# Mutating a minibinder against an LLM class oxidoreductase

The target was an LLM class flavin-dependent oxidoreductase from Actinomycetes, or possibly one domain of it.

Target sequence: MRLGFLTHVQGRGDDPARIYRDAQELFVVADELGFDVGWVAQHHVPLGGGGLPSPWTFLAYAAARTKRIRLGTAITVLPLEDPIRLAEDVSVVDTLSGGRVELGVGVEGALRRFHSFYGHPDQIVTELRRERLPDPKHREHENE

Starting binder, 80 residues: EPIIVTVKDSDGNETVYELEVEEDEDGDLVADIEEISSDDDDDDIEAFLMAIVSVVKANGEFDEVKMKFGGDPITVFIER

Folding the sequences together gives this model.
């Protein structure tokens, strides 16, 4: 059995410092209570009430404050990311967290999750470049 | 058929939640949670998450729990 949560990193009002702090406390408390994974959604151009445009900087901060909980995206918006830069950022968080990242990406309505990279950014770059192909016939790895 | 859960934090404060279980369009059981009462009037994510853990350990038949906490839509997923 796996217990996880998804937060959109949103809140009442337009105070991003409070919104980010509250979402960070969710990770800290969930880690202490034995939750297996926390996911964040990626949102750009906040429309009041927050949203998280940079999930991996946020998760780096959460990694420093947690011990066991896995840290993930549901989802990283892959068309908005350079695959090398994304792979490097994810790899750094994975290394600092002791292998706790879950990189969820979405392309054209498809979801792909990557686990347990252990600081291997070349593997991440390879998978991200494969996911950028526009032809669904070349993507045979689809899971929920 | 609401589920009532009482949680006592480490300071002895009690918070009571009501969970209403529904079935979504895909057949998944979803619980909507509401705080009924609390000895501490502040929002308490610890009390909420403790309530979820307690229900899951005792007899959780639902696949997810949804709430807004401070305006943040939070979904808790239970994978079996």
């Amino acid at each position: 059995m796996r217990l996880g949560f998804l937060t959109h990193v949103q809140g009442r009002g337009d105070d991003p410092a409070r919104i980010y702090r509250d979402a960070q406390e969710l990770f800290v408390v969930a880690d202490e209570l034995g939750f297996d994974v926390g996911w964040v959604a990626q949102h750009h151009v906040p429309l009041g009430g927050g949203g998280l445009p940079s999930p991996w900087t946020f998760l780096a901060y959460a990694a420093a404050r947690t011990k066991r909980i896995r840290l993930g995206t549901a989802i990283t918006v892959l068309p908005l990311e350079d695959p090398i830069r994304l792979a490097e950022d994810v790899s750094v968080v994975d290394t600092l967290s002791g292998g706790r990242v879950e990189l969820g990406v979405g392309v054209e309505g498809a979801l792909r999750r990557f686990h347990s990279f252990y600081g291997h950014p070349d593997q991440i770059v390879t998978e991200l470049r494969r996911e950028r192909l526009p032809d669904p016939k070349h993507r045979e790895h689809e899971n929920e | 058929e609401p589920i009532i859960v009482t949680v006592k934090d480490s300071d002895g404060n009690e918070t009571v939640y009501e969970l209403e279980v529904e079935e979504d369009e895909d057949g998944d059981l979803v619980a909507d949670i509401e705080e009924i009462s609390s000895d501490d009037d502040d929002d308490d994510i610890e009390a909420f998450l403790m309530a979820i853990v307690s229900v899951v350990k005792a007899n959780g038949e639902f696949d997810e729990v949804k709430m807004k906490f401070g305006g943040d839509p939070i979904t808790v997923f239970i994978e079996r």

In the starting design, the binder's fifth strand paired through backbone hydrogen bonds with target Arg2, Gly4 and Leu6. Its first helix lay against a hydrophobic patch formed by target Leu26, Val29, Ala30, Leu33 and Phe35. All structures and binding changes described here were computed, not measured. Each mutant was compared with its parent, the best design up to that point.

## Leu49 to Phe, Ile74 to Leu, Glu79 to Pro

Binder Leu49 spanned the hydrophobic patch, Ile74 touched target Leu26, and Glu79 made backbone and salt-bridge contacts with target Arg2. Predicted binding moved sharply downward, and no reliable complex emerged. Proline lacks an amide hydrogen and may have disrupted strand pairing, though any of the mutations could have contributed.

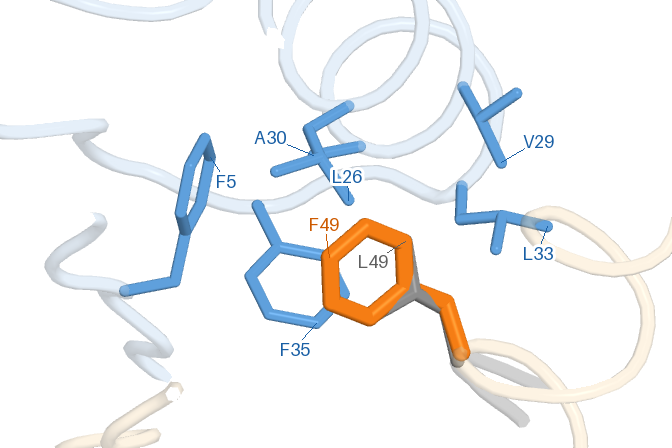
Leu49 to Phe, with the old side chain gray, the new one orange, and target residues including Leu26 and Phe35 blue. Here and below, any dashes link polar atoms that lie close in one sampled model; the text follows the consensus of the predictions, so the two can differ.

## Ile78 to Gly

Ile78, in the pairing strand, rested on target Met1. The mutant was predicted to bind worse than its parent and could not be placed with confidence. Glycine probably both removed hydrophobic packing and loosened the strand.

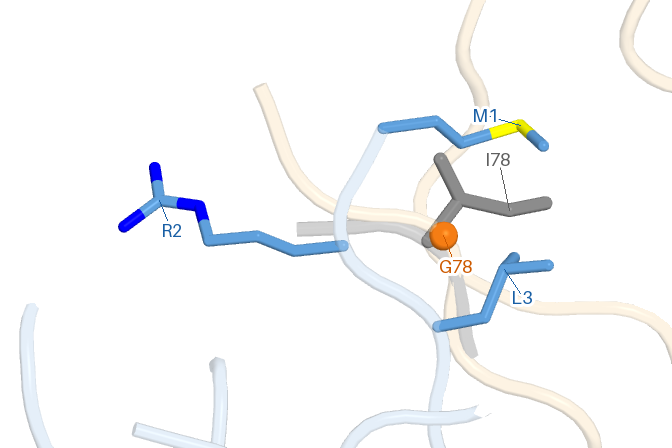
Ile78 to Gly beside target Met1, Arg2 and Leu3.

## Ile45 to Arg, Thr75 to Ile, Ile78 to Leu

Helix residue Ile45 covered target Leu26 and Val29, Thr75 paired with target Leu6, and Ile78 met target Met1. The computed outcome was a loss, with the binding geometry uncertain. Arginine's charge plausibly suited the nonpolar patch poorly.

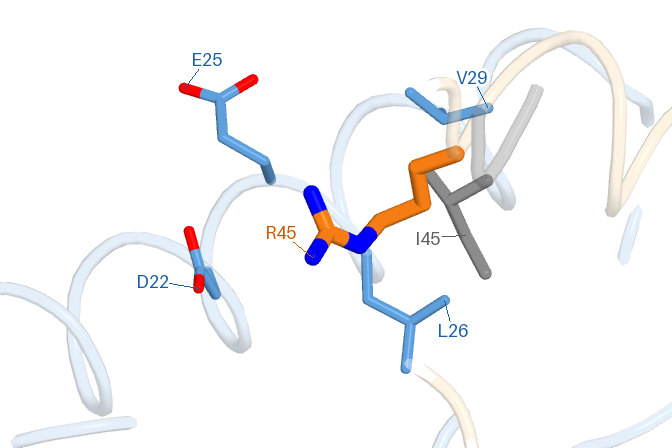
Ile45 to Arg near target Leu26 and Val29.

## Ile45 to Arg, Met50 to Glu, Asp72 to Glu, Pro73 to Ile

Ile45 and Met50 touched the patch, the latter at target Leu33. Asp72 hydrogen-bonded to target Thr7 and the backbone of His8 through Gln10, while Pro73 lay against that loop. Predicted affinity fell steeply, leaving no dependable pose. New charges on the patch and a longer acid at the loop may both have hurt.

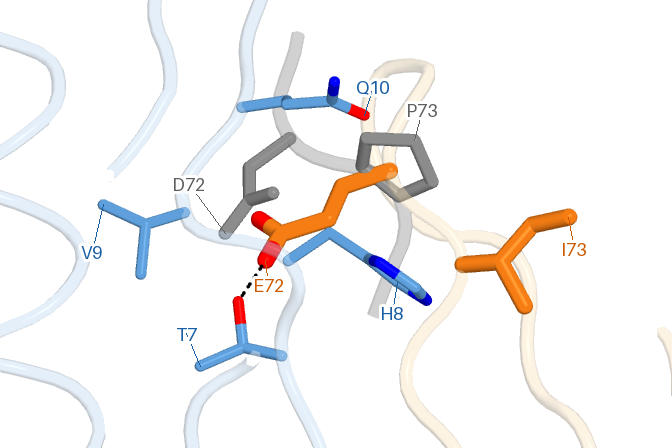
Asp72 to Glu and Pro73 to Ile beside target Thr7 through Gln10.

## Ile3 to Glu, Val53 to Ala, Lys57 to Glu, Phe69 to Tyr

Only Val53, on target Phe35, had a steady contact. Modelled binding rose, and this mutant became the parent. Ala53 merely grazed target Leu3, while binder Glu46 reached target Leu33 and Pro73 gained a backbone bond to target His8. The contacts did not reveal which mutation helped.

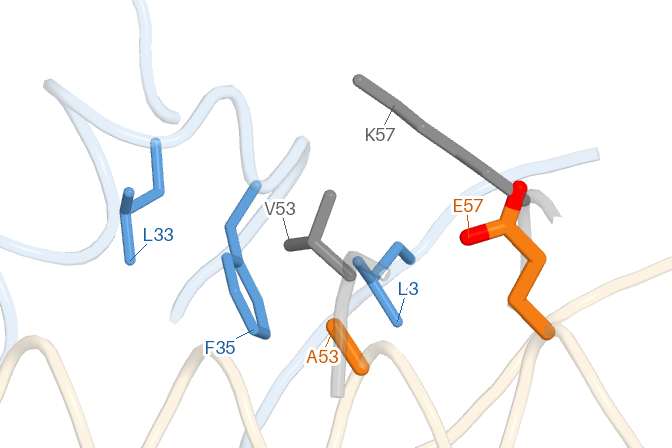
Val53 to Ala and Lys57 to Glu, with target Leu3, Leu33 and Phe35.

## Ile45 to Lys, Asp72 to Asn, Thr75 to Tyr

Ile45 sat on the patch, Asp72 held the target loop, and Thr75 paired with target Leu6. Predicted binding moved downward. The binder shifted, and although Tyr75 packed against target Leu6, Lys45 lost target Leu26 and Asn72 bonded only to target Gln10. A neutral amide probably held the loop less well than a carboxylate.

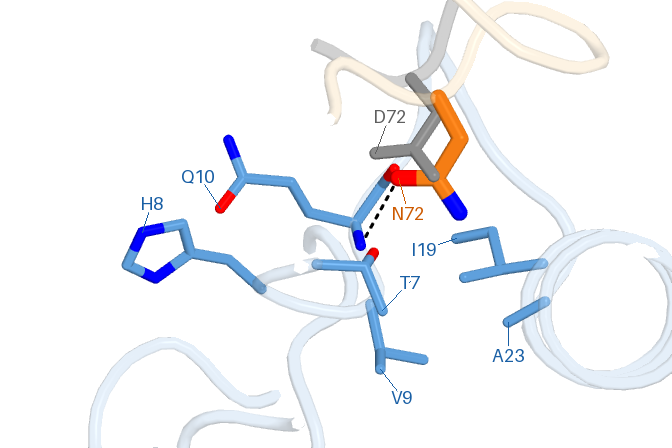
Asp72 to Asn near target Thr7 through Gln10.

## Glu46 to Val, Asp72 to Ile, Pro73 to Met

Glu46 touched target Val29 and Leu33, and Asp72 and Pro73 engaged the target loop. The mutant was predicted to bind far worse, with no convincing placement. Isoleucine's side chain cannot make aspartate's hydrogen bonds, a likely part of the cost.

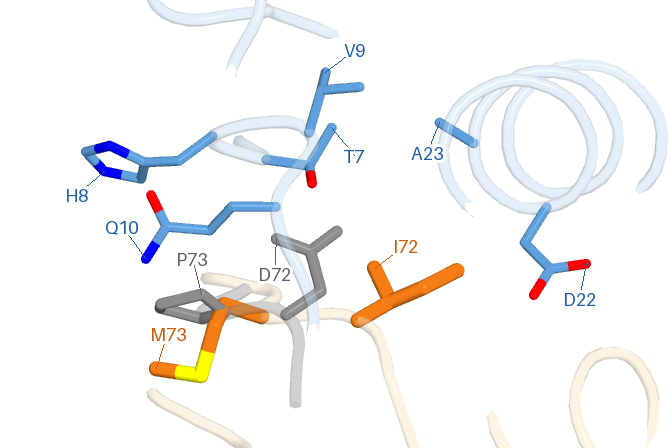
Asp72 to Ile and Pro73 to Met beside target Thr7 through Gln10.

## Glu22 to Thr, Ile52 to Val, Ser54 to Ala, Asp72 to Leu

Of these binder residues, only the loop-binding Asp72 consistently touched the target. The computed result was a loss. Leu72 packed against target Val9, Asp22 and Ala23, which apparently did not compensate for the missing hydrogen bonds.

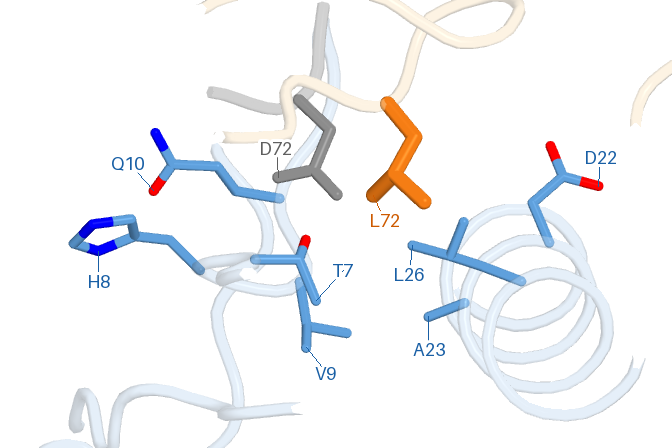
Asp72 to Leu among target Val9, Asp22 and Ala23.

## Leu49 to Tyr, Ile74 to His, Ile78 to Lys

Leu49 lay across the patch, Ile74 touched target Thr7 and Leu26, and Ile78 touched target Met1. Predicted affinity fell greatly, and the complex was poorly defined. Each mutation brought a polar group to a largely hydrophobic contact, probably at a cost in desolvation.

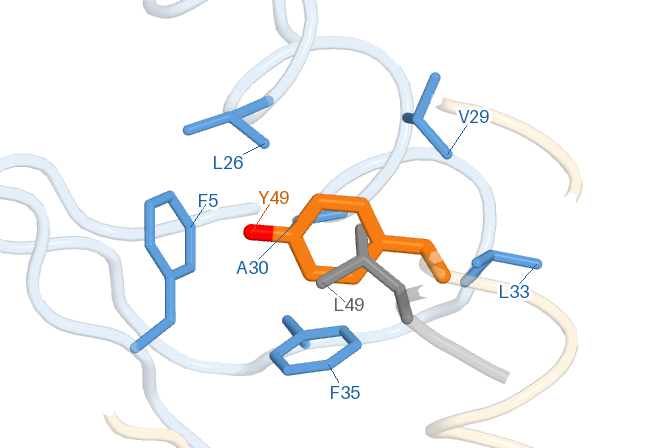
Leu49 to Tyr facing target Leu26, Val29, Ala30, Leu33 and Phe35.

## Ala53 to Leu

Helix residue Ala53 only brushed target Leu3. Modelled binding rose, making this mutant the parent. Leu53 reached target Leu33 and Phe35, and binder Val56 and Ile78 gained packing on target Met1 and Leu3, respectively. The larger side chain probably filled space that alanine had left open.

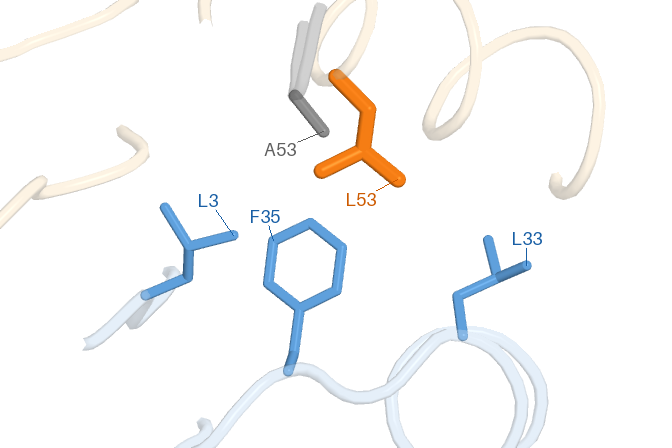
Ala53 to Leu near target Leu3, Leu33 and Phe35.

## Val56 to Trp, Tyr69 to Phe, Glu79 to Asp

Val56 touched target Met1, Tyr69 touched target Asp22, and Glu79 paired with target Arg2. Predicted binding moved far downward. Asp79 formed salt bridges with target Arg2 and Arg113, but Trp56 and Phe69 had no lasting contacts. The lost packing may have outweighed the added charge pairs.

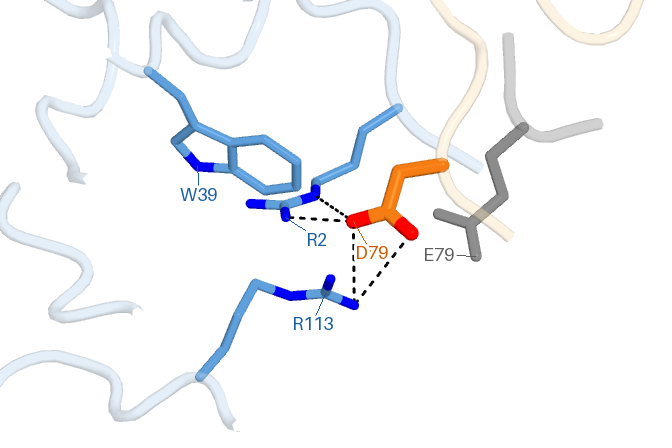
Glu79 to Asp with target Arg2, Trp39 and Arg113.

## Leu49 to Phe, Tyr69 to Ile, Gly71 to Lys, Ile78 to Leu

Leu49 occupied the patch, Tyr69 met target Asp22, Gly71 skimmed the target loop, and Ile78 touched target Met1 and Leu3. The mutant was predicted to bind much worse. Phe49 kept the patch and added target Phe5, and Lys71 touched target Gly11, but Ile69 lost target Asp22, and both Leu78 and binder Val56 lost target Met1. More contact at one position evidently did not ensure a better overall fit.

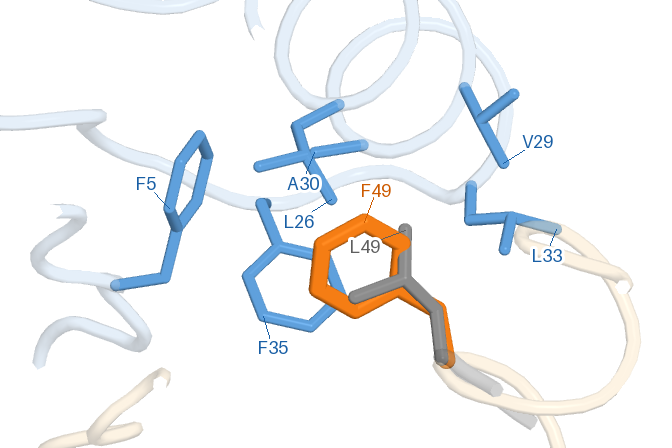
Leu49 to Phe beside target Phe5, Leu26 and Phe35.

## Glu1 to Gly, Ile52 to Val, Phe62 to Ile

None of these binder residues had a persistent target contact. The computed outcome was a gain, and the mutant became the parent. Val52 packed on target Phe35, binder Ile74 met target Leu26, and Glu79 formed a salt bridge with target Arg113, although contacts with target Leu33 thinned. The helix may have settled better, but no mutation could be credited alone.

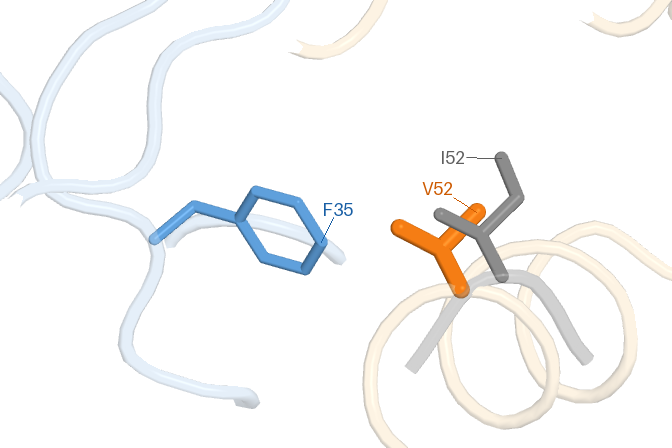
Ile52 to Val beside target Phe35.

## Leu49 to Ile, Val56 to Ile, Arg80 to Lys

Leu49 covered the patch, Val56 touched target Met1 and Leu3, and Arg80 grazed target Met1. Predicted affinity fell. Ile49 lost target Leu26, Ile56 lost target Leu3, and Lys80 made no steady contact. Side-chain shape appeared to matter even when chemical character was conserved.

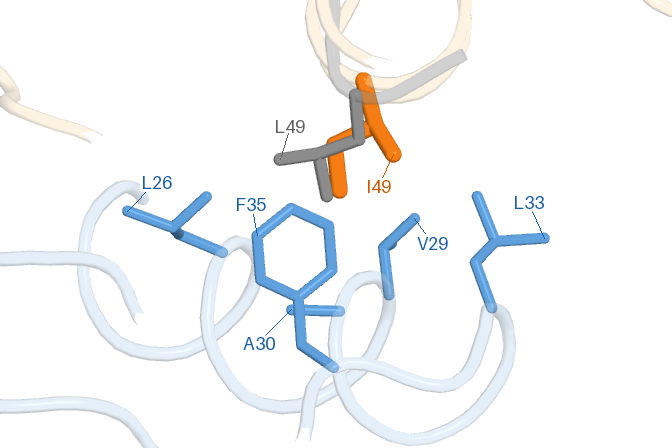
Leu49 to Ile facing target Leu26, Val29, Ala30, Leu33 and Phe35.

## Asp44 to Ser

Asp44 lay in a binder loop without a steady target contact. Modelled binding stayed about level, and the parent was retained. Ser44 also stayed clear of the target, and losing the salt bridge between binder Glu79 and target Arg113 made little apparent difference.

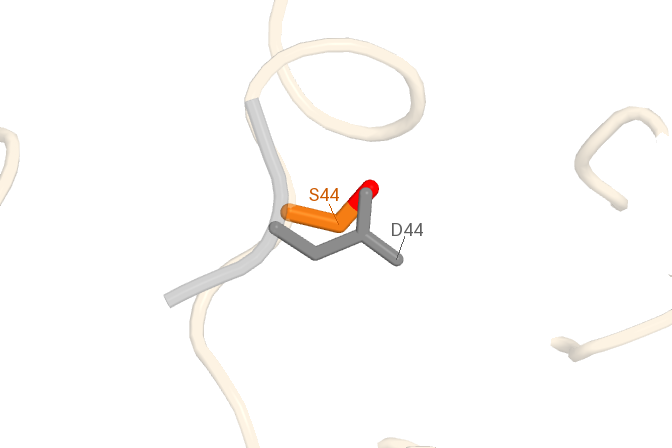
Asp44 to Ser, with no target residue near enough to draw.

## Glu35 to Leu, Met50 to Leu, Pro73 to Glu

Binder Glu35 had no steady contact, Met50 grazed target Leu33, and Pro73 lay on target His8 and Gln10. Predicted binding moved upward, and this mutant became the parent. Leu50 packed on target Leu33 and binder Glu46 on target Val29, while Leu35 stayed clear and Glu73 made only glancing contact. Better helix packing may have outweighed the reduced loop contact.

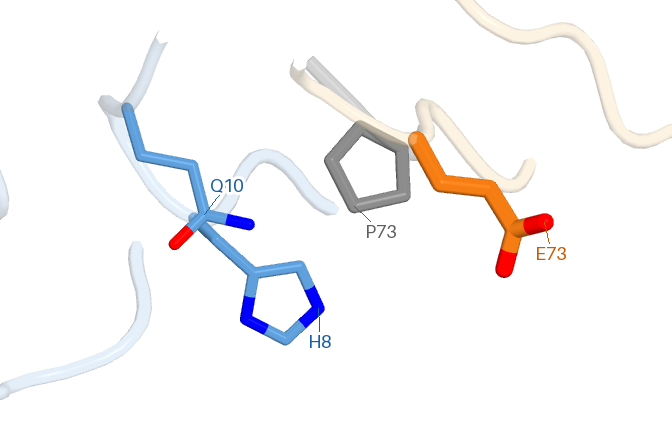
Pro73 to Glu near target His8 and Gln10.

## Glu61 to Asp, Asp63 to Pro, Asp72 to Leu

Binder loop residues Glu61 and Asp63 had no steady contacts, whereas Asp72 hydrogen-bonded to target Thr7 and His8. The mutant was predicted to bind far worse. Leu72 again turned to target Val9, Asp22 and Ala23, and binder Leu50 and Val52 lost the patch. The missing hydrogen bonds were a likely cause, though Pro63 may also have strained the binder.

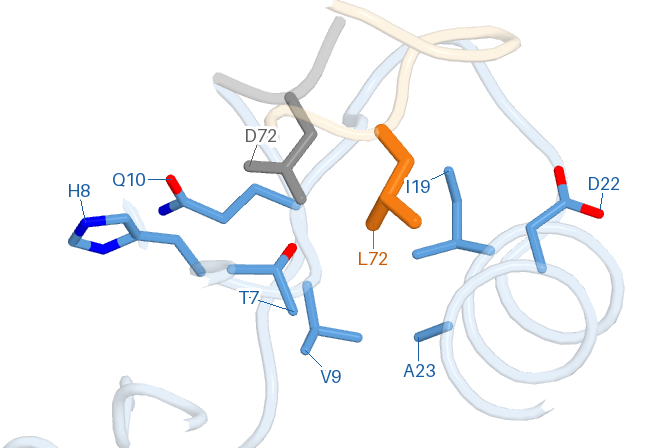
Asp72 to Leu with target Thr7 through Gln10, Asp22 and Ala23.

## What the predictions favored

The best design was the mutant that introduced Leu35, Leu50 and Glu73. It also inherited Gly1, Glu3, Val52, Leu53, Glu57, Ile62 and Tyr69. It was predicted to bind far better than the start, through a confidently modelled interface.

Final sequence: GPEIVTVKDSDGNETVYELEVEEDEDGDLVADIELISSDDDDDDIEAFLLAVLSVVEANGEIDEVKMKYGGDEITVFIER

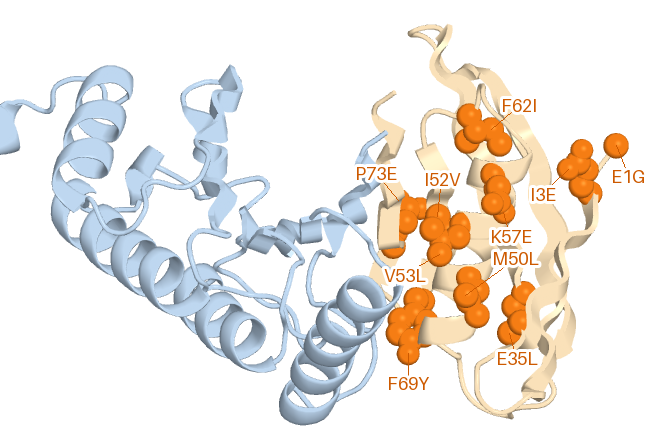
The final complex, with the target pale blue, the binder pale orange, and side chains differing from the start as orange spheres.

The predictions favored a binder strand paired with target Arg2, Gly4 and Leu6, with hydrophobic Ile74, Val76, Phe77 and Ile78 along it and Glu79 facing the target's arginines. They also favored aspartate at binder position 72 to hydrogen-bond to target Thr7 and the adjoining loop. Every mutant replacing it lost ground, although each carried other mutations.

On the binder helix, the predictions favored aliphatic side chains: Ile45, Leu49, Leu50, Val52 and Leu53 over the target's hydrophobic patch, and Val56 against target Met1 and Leu3. The clearest single-mutation evidence supported leucine over alanine at 53 and isoleucine over glycine at 78. The combined mutants argued, less directly, against charges at binder positions 45, 50 and 78, aromatic bulk at 49 and 56, and proline at 79.